# Side-chain edits at a minibinder interface with a NADAR domain

A surface that mixes leucines and tyrosines with acidic and basic side chains poses a chemical problem: a binder must cover the nonpolar groups without leaving nearby polar groups deprived of both water and partners. The site considered here is such a surface, on a NADAR domain-containing protein from Russulales. All structures and changes in binding described below come from computation, not from measurement.

Target sequence, possibly one domain of the protein: MPPAYGVQPVLISGYGPYDGFLHHSSYSILYEGELYPSALHLFEAMKFEDTRPDISARIRDTQSPDEVFAISREAENLTRPDWPSVAMDDVLYLKFRQHGHLRSMLLETGNAPLVYAEPNDHFWGEGHMGQGQNQLGQALMRVRDRLRAELSA

Starting sequence of the 64-residue minibinder: SFEEKFRKSLQSMGDKLVELAQERRAAGASADEILRELDEAYQKETGKSLSPAVLEFFRQVIEQ

Folding the sequences together gives this model.
């Protein structure tokens, strides 16, 4: 996504002030009565919540993001068949609704493009040489728009 | 199972508790007042106290 004239993109990484925007940051989410250690935990657990609740619980109870990925890869053939591509939007919306400081930070980015500056993640991040999909940044921008609209309601 | 009953019970209250906490914080209530109200509402509906982990979660989100 090219930057708009005069507007600098906000770069999101584990080493910057926006590290809390990351899907694997340690901001717990209360969902249907259970605490999930991060948005990544909830997103991956939701893949199995109807078909394999035991796998969903294993993911919820895992401590590290690396273990979340390991469990998800092990069970990838058991992902619910109707898994929506925009489920991360709902997960992040819940996160930013529950964590008011992060919500304020997100709204304060105005209309700046949001970019996950991770060369090794071509789906969620900008990927190598900026050729990635930046799906995390796009989801965050959609959540930012949704939260902004709720202020006008 | 017991875990399923507990999870289902907390599920119906979880959204209401988050909403109550946010409304009370916006009205200027202290964190300690809010946590007591959440625990009382939960006890009224379920007969059980909120777990320490859930109470700490609410404290963190209230004090952000």
């Amino acid at each position: 996504m090219p930057p708009a004239y005069g507007v600098q993109p906000v770069l999101i990484s584990g080493y910057g002030p926006y590290d809390g925007f990351l899907h694997h940051s340690s901001y717990s989410i209360l969902y249907e009565g259970e605490l999930y250690p991060s948005a990544l935990h909830l997103f991956e657990a939701m893949k199995f919540e109807d078909t394999r609740p035991d796998i969903s619980a294993r993911i919820r109870d895992t401590q590290s993001p690396d273990e979340v990925f390991a469990i998800s890869r092990e069970a990838e053939n058991l992902t619910r068949p109707d898994w929506p591509s925009v489920a991360m939007d709902d997960v992040l919306y819940l996160k930013f609704r529950q964590h008011g400081h992060l919500r304020s930070m997100l709204l304060e980015t105005g209309n700046a493009p949001l970019v996950y500056a991770e060369p090794n993640d071509h789906f969620w991040g900008e990927g190598h040489m900026g050729q990635g999909q930046n799906q995390l940044g796009q989801a965050l921008m959609r959540v930012r728009d949704r939260l902004r609209a709720e202020l006008s309601a | 199972s017991f875990e399923e009953k507990f999870r289902k019970s907390l599920q119906s209250m979880g959204d209401k508790l988050v909403e109550l906490a946010q409304e009370r914080r916006a009205a200027g209530a202290s964190a300690d007042e809010i946590l007591r109200e959440l625990d009382e509402a939960y006890q009224k509906e379920t007969g059980k106290s909120l777990s320490p982990a859930v109470l700490e979660f609410f404290r963190q989100v209230i004090e952000q």

Target residues are labelled as such, and all others belong to the binder. Initially, V54, F57 and F58 on helix 4 cover the region around target L30 and L35. Q22 on helix 2 hydrogen-bonds to the backbone of target R97, and Q64 to target H99. Each trial is compared with the parent sequence, meaning the best design at that point.

## Helices 2 and 4

Trial 1 makes the edit A53M on helix 4, where alanine only grazes target L35. Predicted affinity is essentially unchanged, and the edit is not kept. Methionine lies more fully against that leucine, but the added contact may only offset the cost of ordering a flexible side chain.

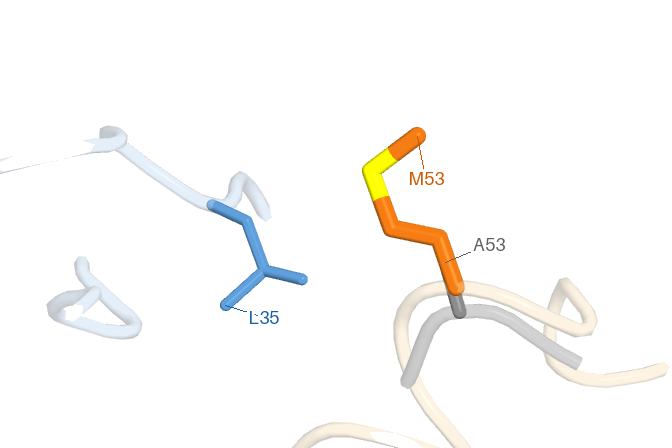
A53M is shown beside target L35, with the old side chain in gray, the new one in orange and the target in blue. Dashes in these pictures mark polar contacts in a single prediction; a bond that most other predictions lack is treated as absent in the text.

Trial 2 combines M13D and Q22R on helix 2. M13 has no persistent target contact, while Q22 bonds to the backbone of target R97. There is no clear predicted gain or loss, so the parent sequence stands. The binder shifts, R22 bonds to the backbone of target R97 and Q98, and D15 gains a salt bridge to target R97. Repulsion between R22 and nearby target R103 may cancel these additions. D13 remains out of steady contact.

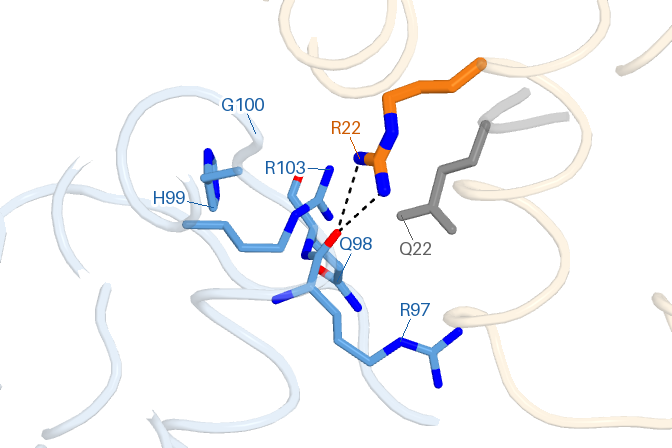
Q22R is shown with target R97, Q98, H99, G100 and R103.

Trial 3 pairs G14E on helix 2 with V54Y on helix 4. The glycine scarcely reaches target L30, and the valine rests on target L35. Predicted affinity rises, and both edits enter the parent sequence. E14 lies against target L30, while Y54 covers both leucines and hydrogen-bonds to the backbone of target G33. F58 loses its packing on target L30, but helix 1 engages: F2 meets target M46, K5 pairs with target E49, and F6 meets target Y31. The broader interface plausibly explains the result, although this trial cannot separate the edits.

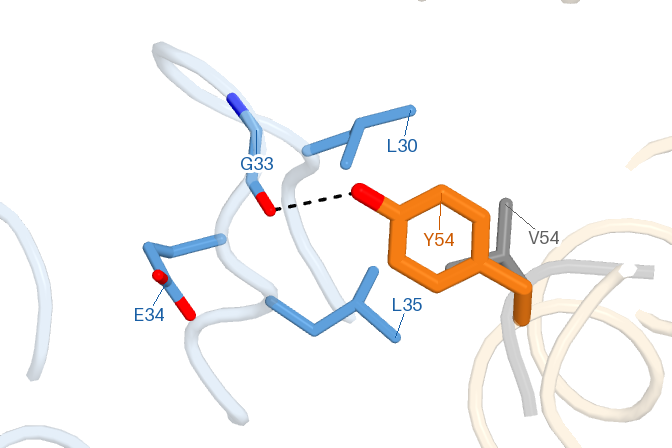
V54Y is shown with target L30, G33, E34 and L35.

Trial 4 introduces F58L and V61F on helix 4. F58 lightly touches target L30, and V61 brushes target Q98 and H99. The result is a large predicted loss, and neither edit is kept. No reliable bound arrangement emerges, so contacts cannot explain the loss. Changing side-chain bulk here might disturb the binder's own helix packing.

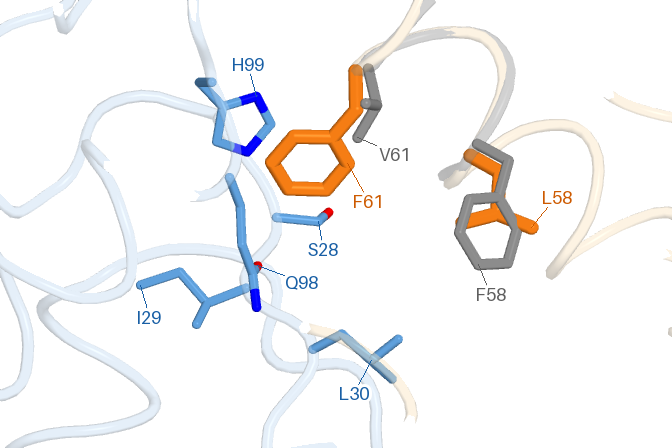
F58L and V61F are superimposed on the parent sequence's pose, near target S28, L30, Q98 and H99.

Trial 5 tests F57Y, at a helix 4 ring seated among target S28, L30, L35 and Q98. The edit is predicted to destabilize the complex severely and is discarded. The variant cannot be placed on the target with confidence. One possibility is that the added hydroxyl finds neither room nor a hydrogen-bond partner.

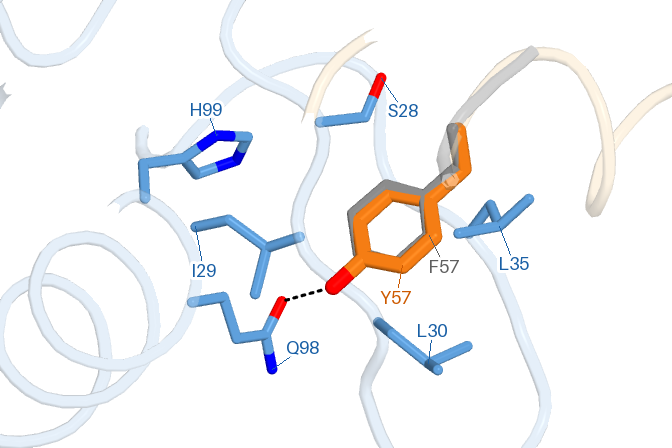
F57Y is shown among target S28, L30, L35 and Q98.

## Helix 1 and the target surface around L30 and Y31

Trial 6 makes the edits K5R and L10F on helix 1. K5 forms salt bridges with target E49 and D50, and L10 lies against target Y93 and R97. The modelled interaction gets weaker, and the parent sequence is retained. R5 preserves the salt bridges, and F10 adds target L94 to the leucine's contacts, so the contacts alone do not account for the decline.

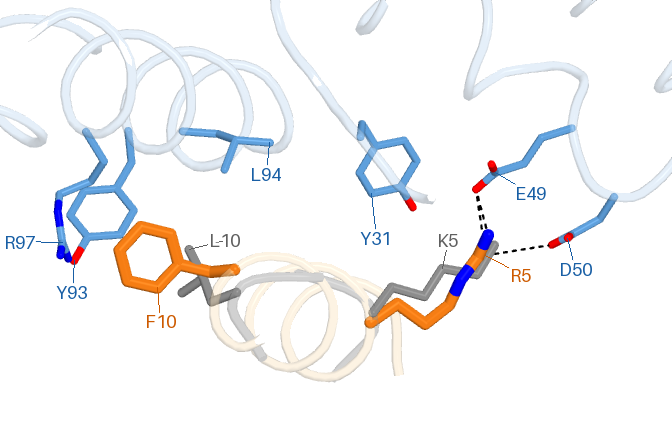
K5R and L10F are shown with target E49, D50, Y93, L94 and R97.

Trial 7 applies Y54A on helix 4, where tyrosine covers target L30 and L35 and bonds to the backbone of target G33. Predicted affinity falls sharply, and Y54 stays. The variant has no dependable pose. Alanine may be too small to provide nonpolar cover beside the target leucines.

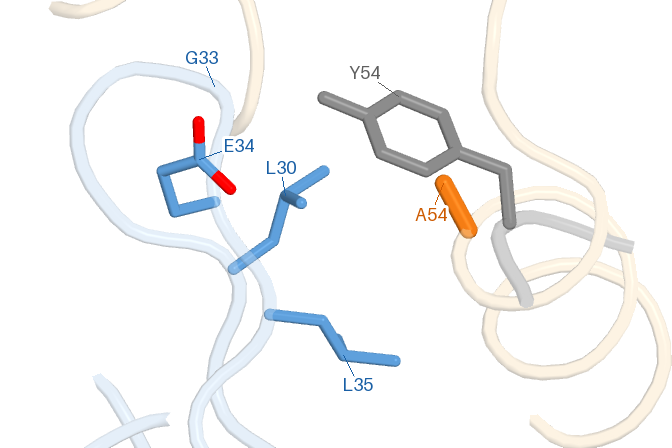
Y54A is shown with target L30, G33, E34 and L35.

Trial 8 makes K5R alone, replacing the lysine paired with target E49 and D50. Predicted affinity holds about level, and the edit is not adopted. Arginine keeps the salt bridges and leans on target E49, but approaches the like charge of target R80, while Y54 loses its packing on target L35. Either cation appears to serve, which points to L10F, alone or in combination, as the liability in trial 6.

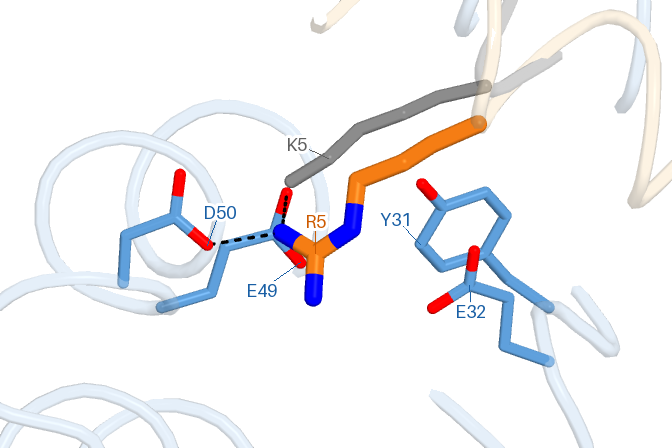
K5R is shown with target Y31, E32, E49 and D50.

Trial 9 introduces S9Q on helix 1, where serine sits against target Y31. A large predicted gain follows, and Q9 joins the parent sequence. Glutamine retains that contact, reaches target L94, and hydrogen-bonds to the backbone of target L30 and E32. Its extra length probably delivers an amide, which can both donate and accept hydrogen bonds, to main-chain groups beyond the reach of serine.

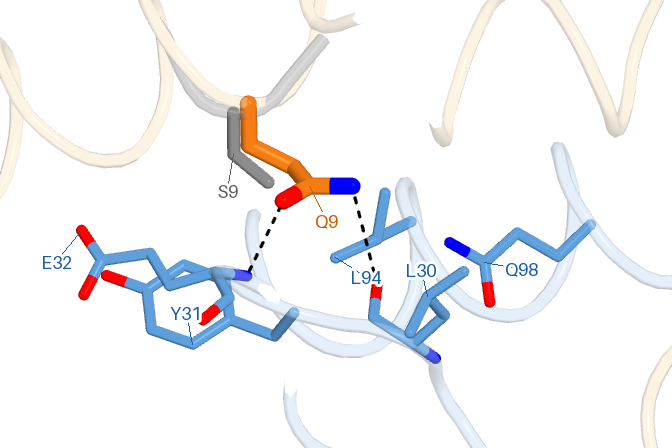
S9Q is shown with target L30, Y31, E32, L94 and Q98.

## The polar rim

Trial 10 combines V18I and Q22E on helix 2. V18 contacts target Q98, and Q22 bonds to the backbone of target R97 and Q98. The pair is predicted to destabilize the complex and is dropped. I18 keeps the valine's contact, while E22 exchanges the backbone bonds for a salt bridge with target R103. Q60 also loses contacts with target Y27 and S28. Unlike glutamine or arginine, glutamate cannot donate a hydrogen bond to a backbone carbonyl, which may outweigh the new charge pair.

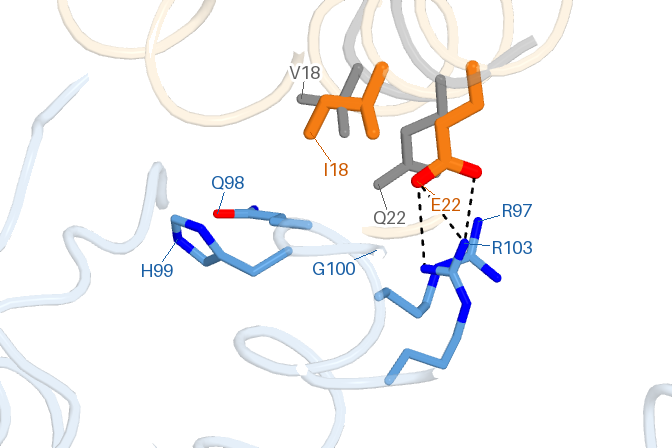
V18I and Q22E are shown with target R97, Q98, H99, G100 and R103.

Trial 11 places Q64E at the C terminus, where glutamine contacts target Y27 and hydrogen-bonds to target H101. The modelled interaction is about as strong as before, and Q64 is retained. Glutamate only skims those residues, suggesting that these terminal contacts contribute little.

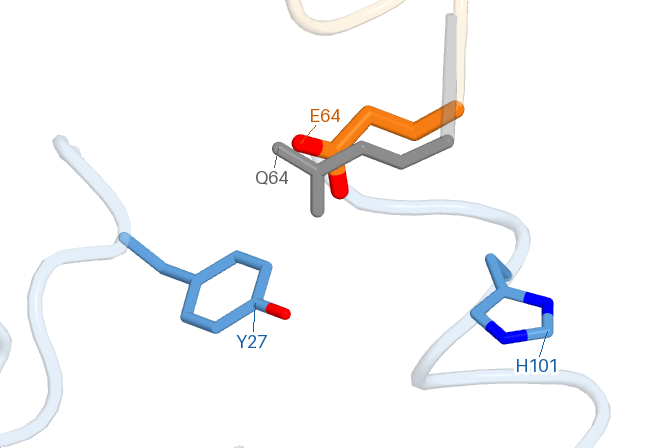
Q64E is shown with target Y27 and H101.

Trial 12 joins K5R to Q60L. K5 pairs with target E49 and D50, while Q60 on helix 4 bonds to the backbone of target S26 and S28 and touches target Y27 and H99. Predicted affinity falls, and neither edit is carried forward. The binder shifts, leaving both new side chains without steady contacts. R7 gains salt bridges to target E32 and D50, but F2 leaves target M46, A87 and D90. Removal of the Q60 amide is the likelier cause, although K5R was neutral alone only in an earlier parent sequence.

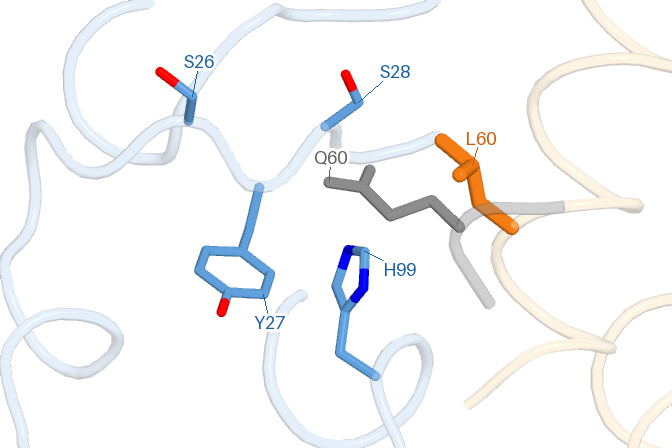
Q60L is shown with target S26, Y27, S28 and H99.

## Nonpolar side chains across the binding face

Trial 13 tests L10A on helix 1, where leucine rests on target Y93 and R97. The outcome is a predicted loss, so L10 stays. Alanine makes no lasting target contact, and F2 loses its contact with target D90. Together with trial 6, this suggests that leucine fits better than either a smaller or a bulkier side chain.

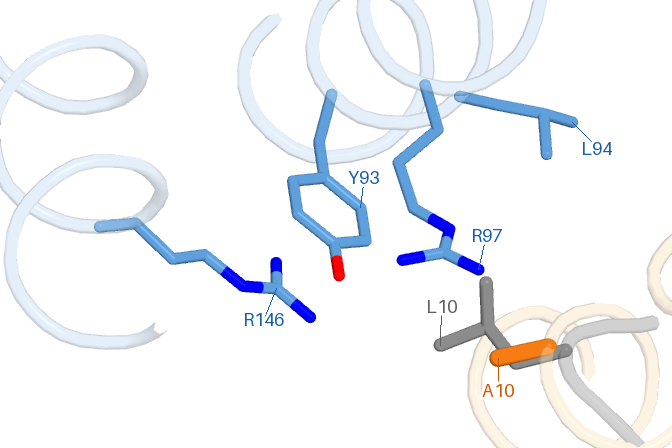
L10A is shown with target Y93, L94, R97 and R146.

Trial 14 makes V18I alone, at the helix 2 valine that contacts target Q98. Predicted affinity hardly moves, and the parent sequence stands. Isoleucine additionally reaches target L30, to no evident benefit. Its neutrality implicates Q22E in the result of trial 10.

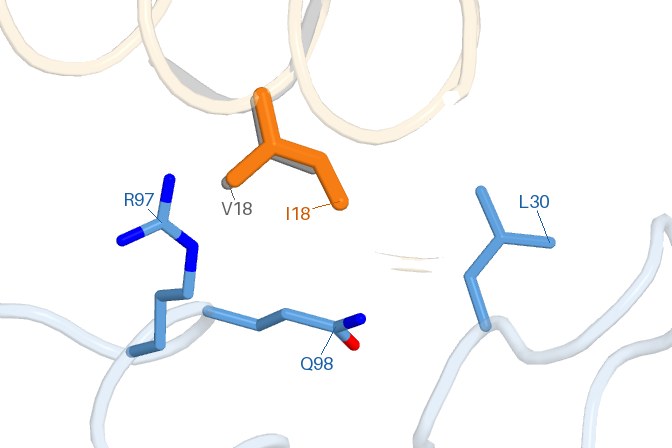
V18I is shown with target L30, R97 and Q98.

Trial 15 introduces F6Y and L10P on helix 1. F6 lies against target D90 and L94, and L10 against target Y93 and R97. The modelled interaction gets much weaker, and both edits are discarded. Y6 instead meets target Y31 and hydrogen-bonds to target E49, while P10 has no stable contact. Q9 now rests on target E32 but loses its backbone bonds and its contact with target Y31. Proline may distort the helix beside Q9, though the redirected ring at position 6 could also contribute.

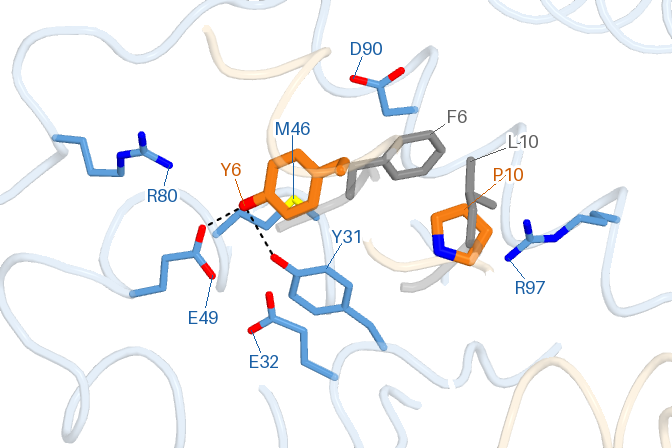
F6Y and L10P are shown with target Y31, E32, E49, D90 and R97.

Trial 16 applies Y54V, restoring the starting residue where tyrosine now contacts target L30 and bonds to the backbone of target G33. The edit is predicted to stabilize the complex greatly and is kept. Valine still touches target L30, and E14 now bonds to the backbone of target G33. K5 gains packing on target E49, and Q22 bonds to target R103. Lost in exchange are the L10 contact with target R97 and the bonds from Q22 and Q60 to the backbone of target Q98 and S26, respectively. Valine may supply the cover that alanine lacks while leaving E14 more room than tyrosine does. G14E may therefore have driven the predicted gain in trial 3, although it is never tested alone and Q9 was absent then.

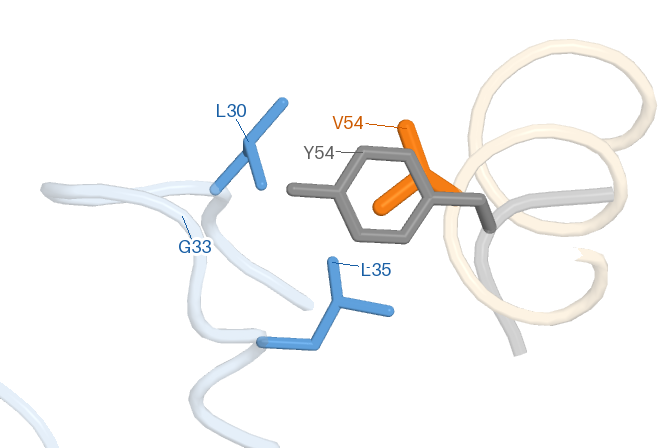
Y54V is shown with target L30, G33 and L35.

## The assembled interface

The best design comes from trial 16 and differs from the start only by S9Q and G14E. Its interface is modelled with confidence, and its predicted gain over the start is large.

Final sequence: SFEEKFRKQLQSMEDKLVELAQERRAAGASADEILRELDEAYQKETGKSLSPAVLEFFRQVIEQ

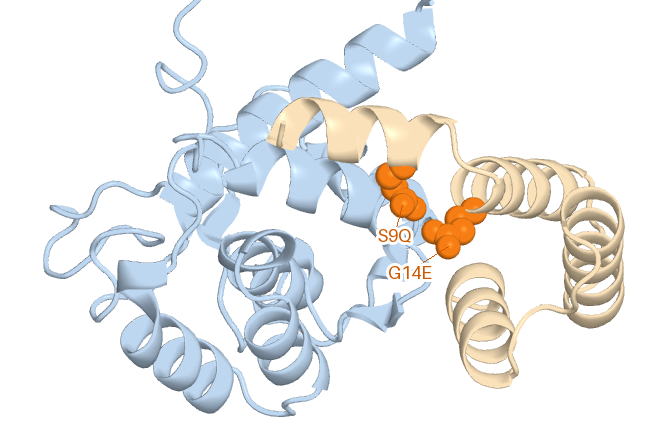
The final complex is shown with the target in pale blue, the binder in pale orange and the side chains changed by S9Q and G14E as orange spheres.

The predictions favor polar side chains long enough to reach the target's backbone: Q9 at target L30 and E32, E14 at target E32 and G33, and a donor such as Q22 at target R97. Complementary charges accompany them, with a cation at position 5 facing target E49 and D50, and with D15 and E19 facing target R97.

They also favor nonpolar side chains of fitting size. F2 and F6 cover the region around target M46 and D90, L10 meets target Y93, and V54, F57 and F58 surround target L30. Position 18 accepts valine or isoleucine, and the edits tried at positions 53 and 64 matter little.

The predictions argue against a hydroxyl on F57, alanine at position 10 or 54, and tyrosine at 54 once Q9 and E14 are present. Less certainly, because the evidence comes from paired edits, they disfavor phenylalanine or proline at 10, glutamate at 22, leucine at 60, and F58L combined with V61F.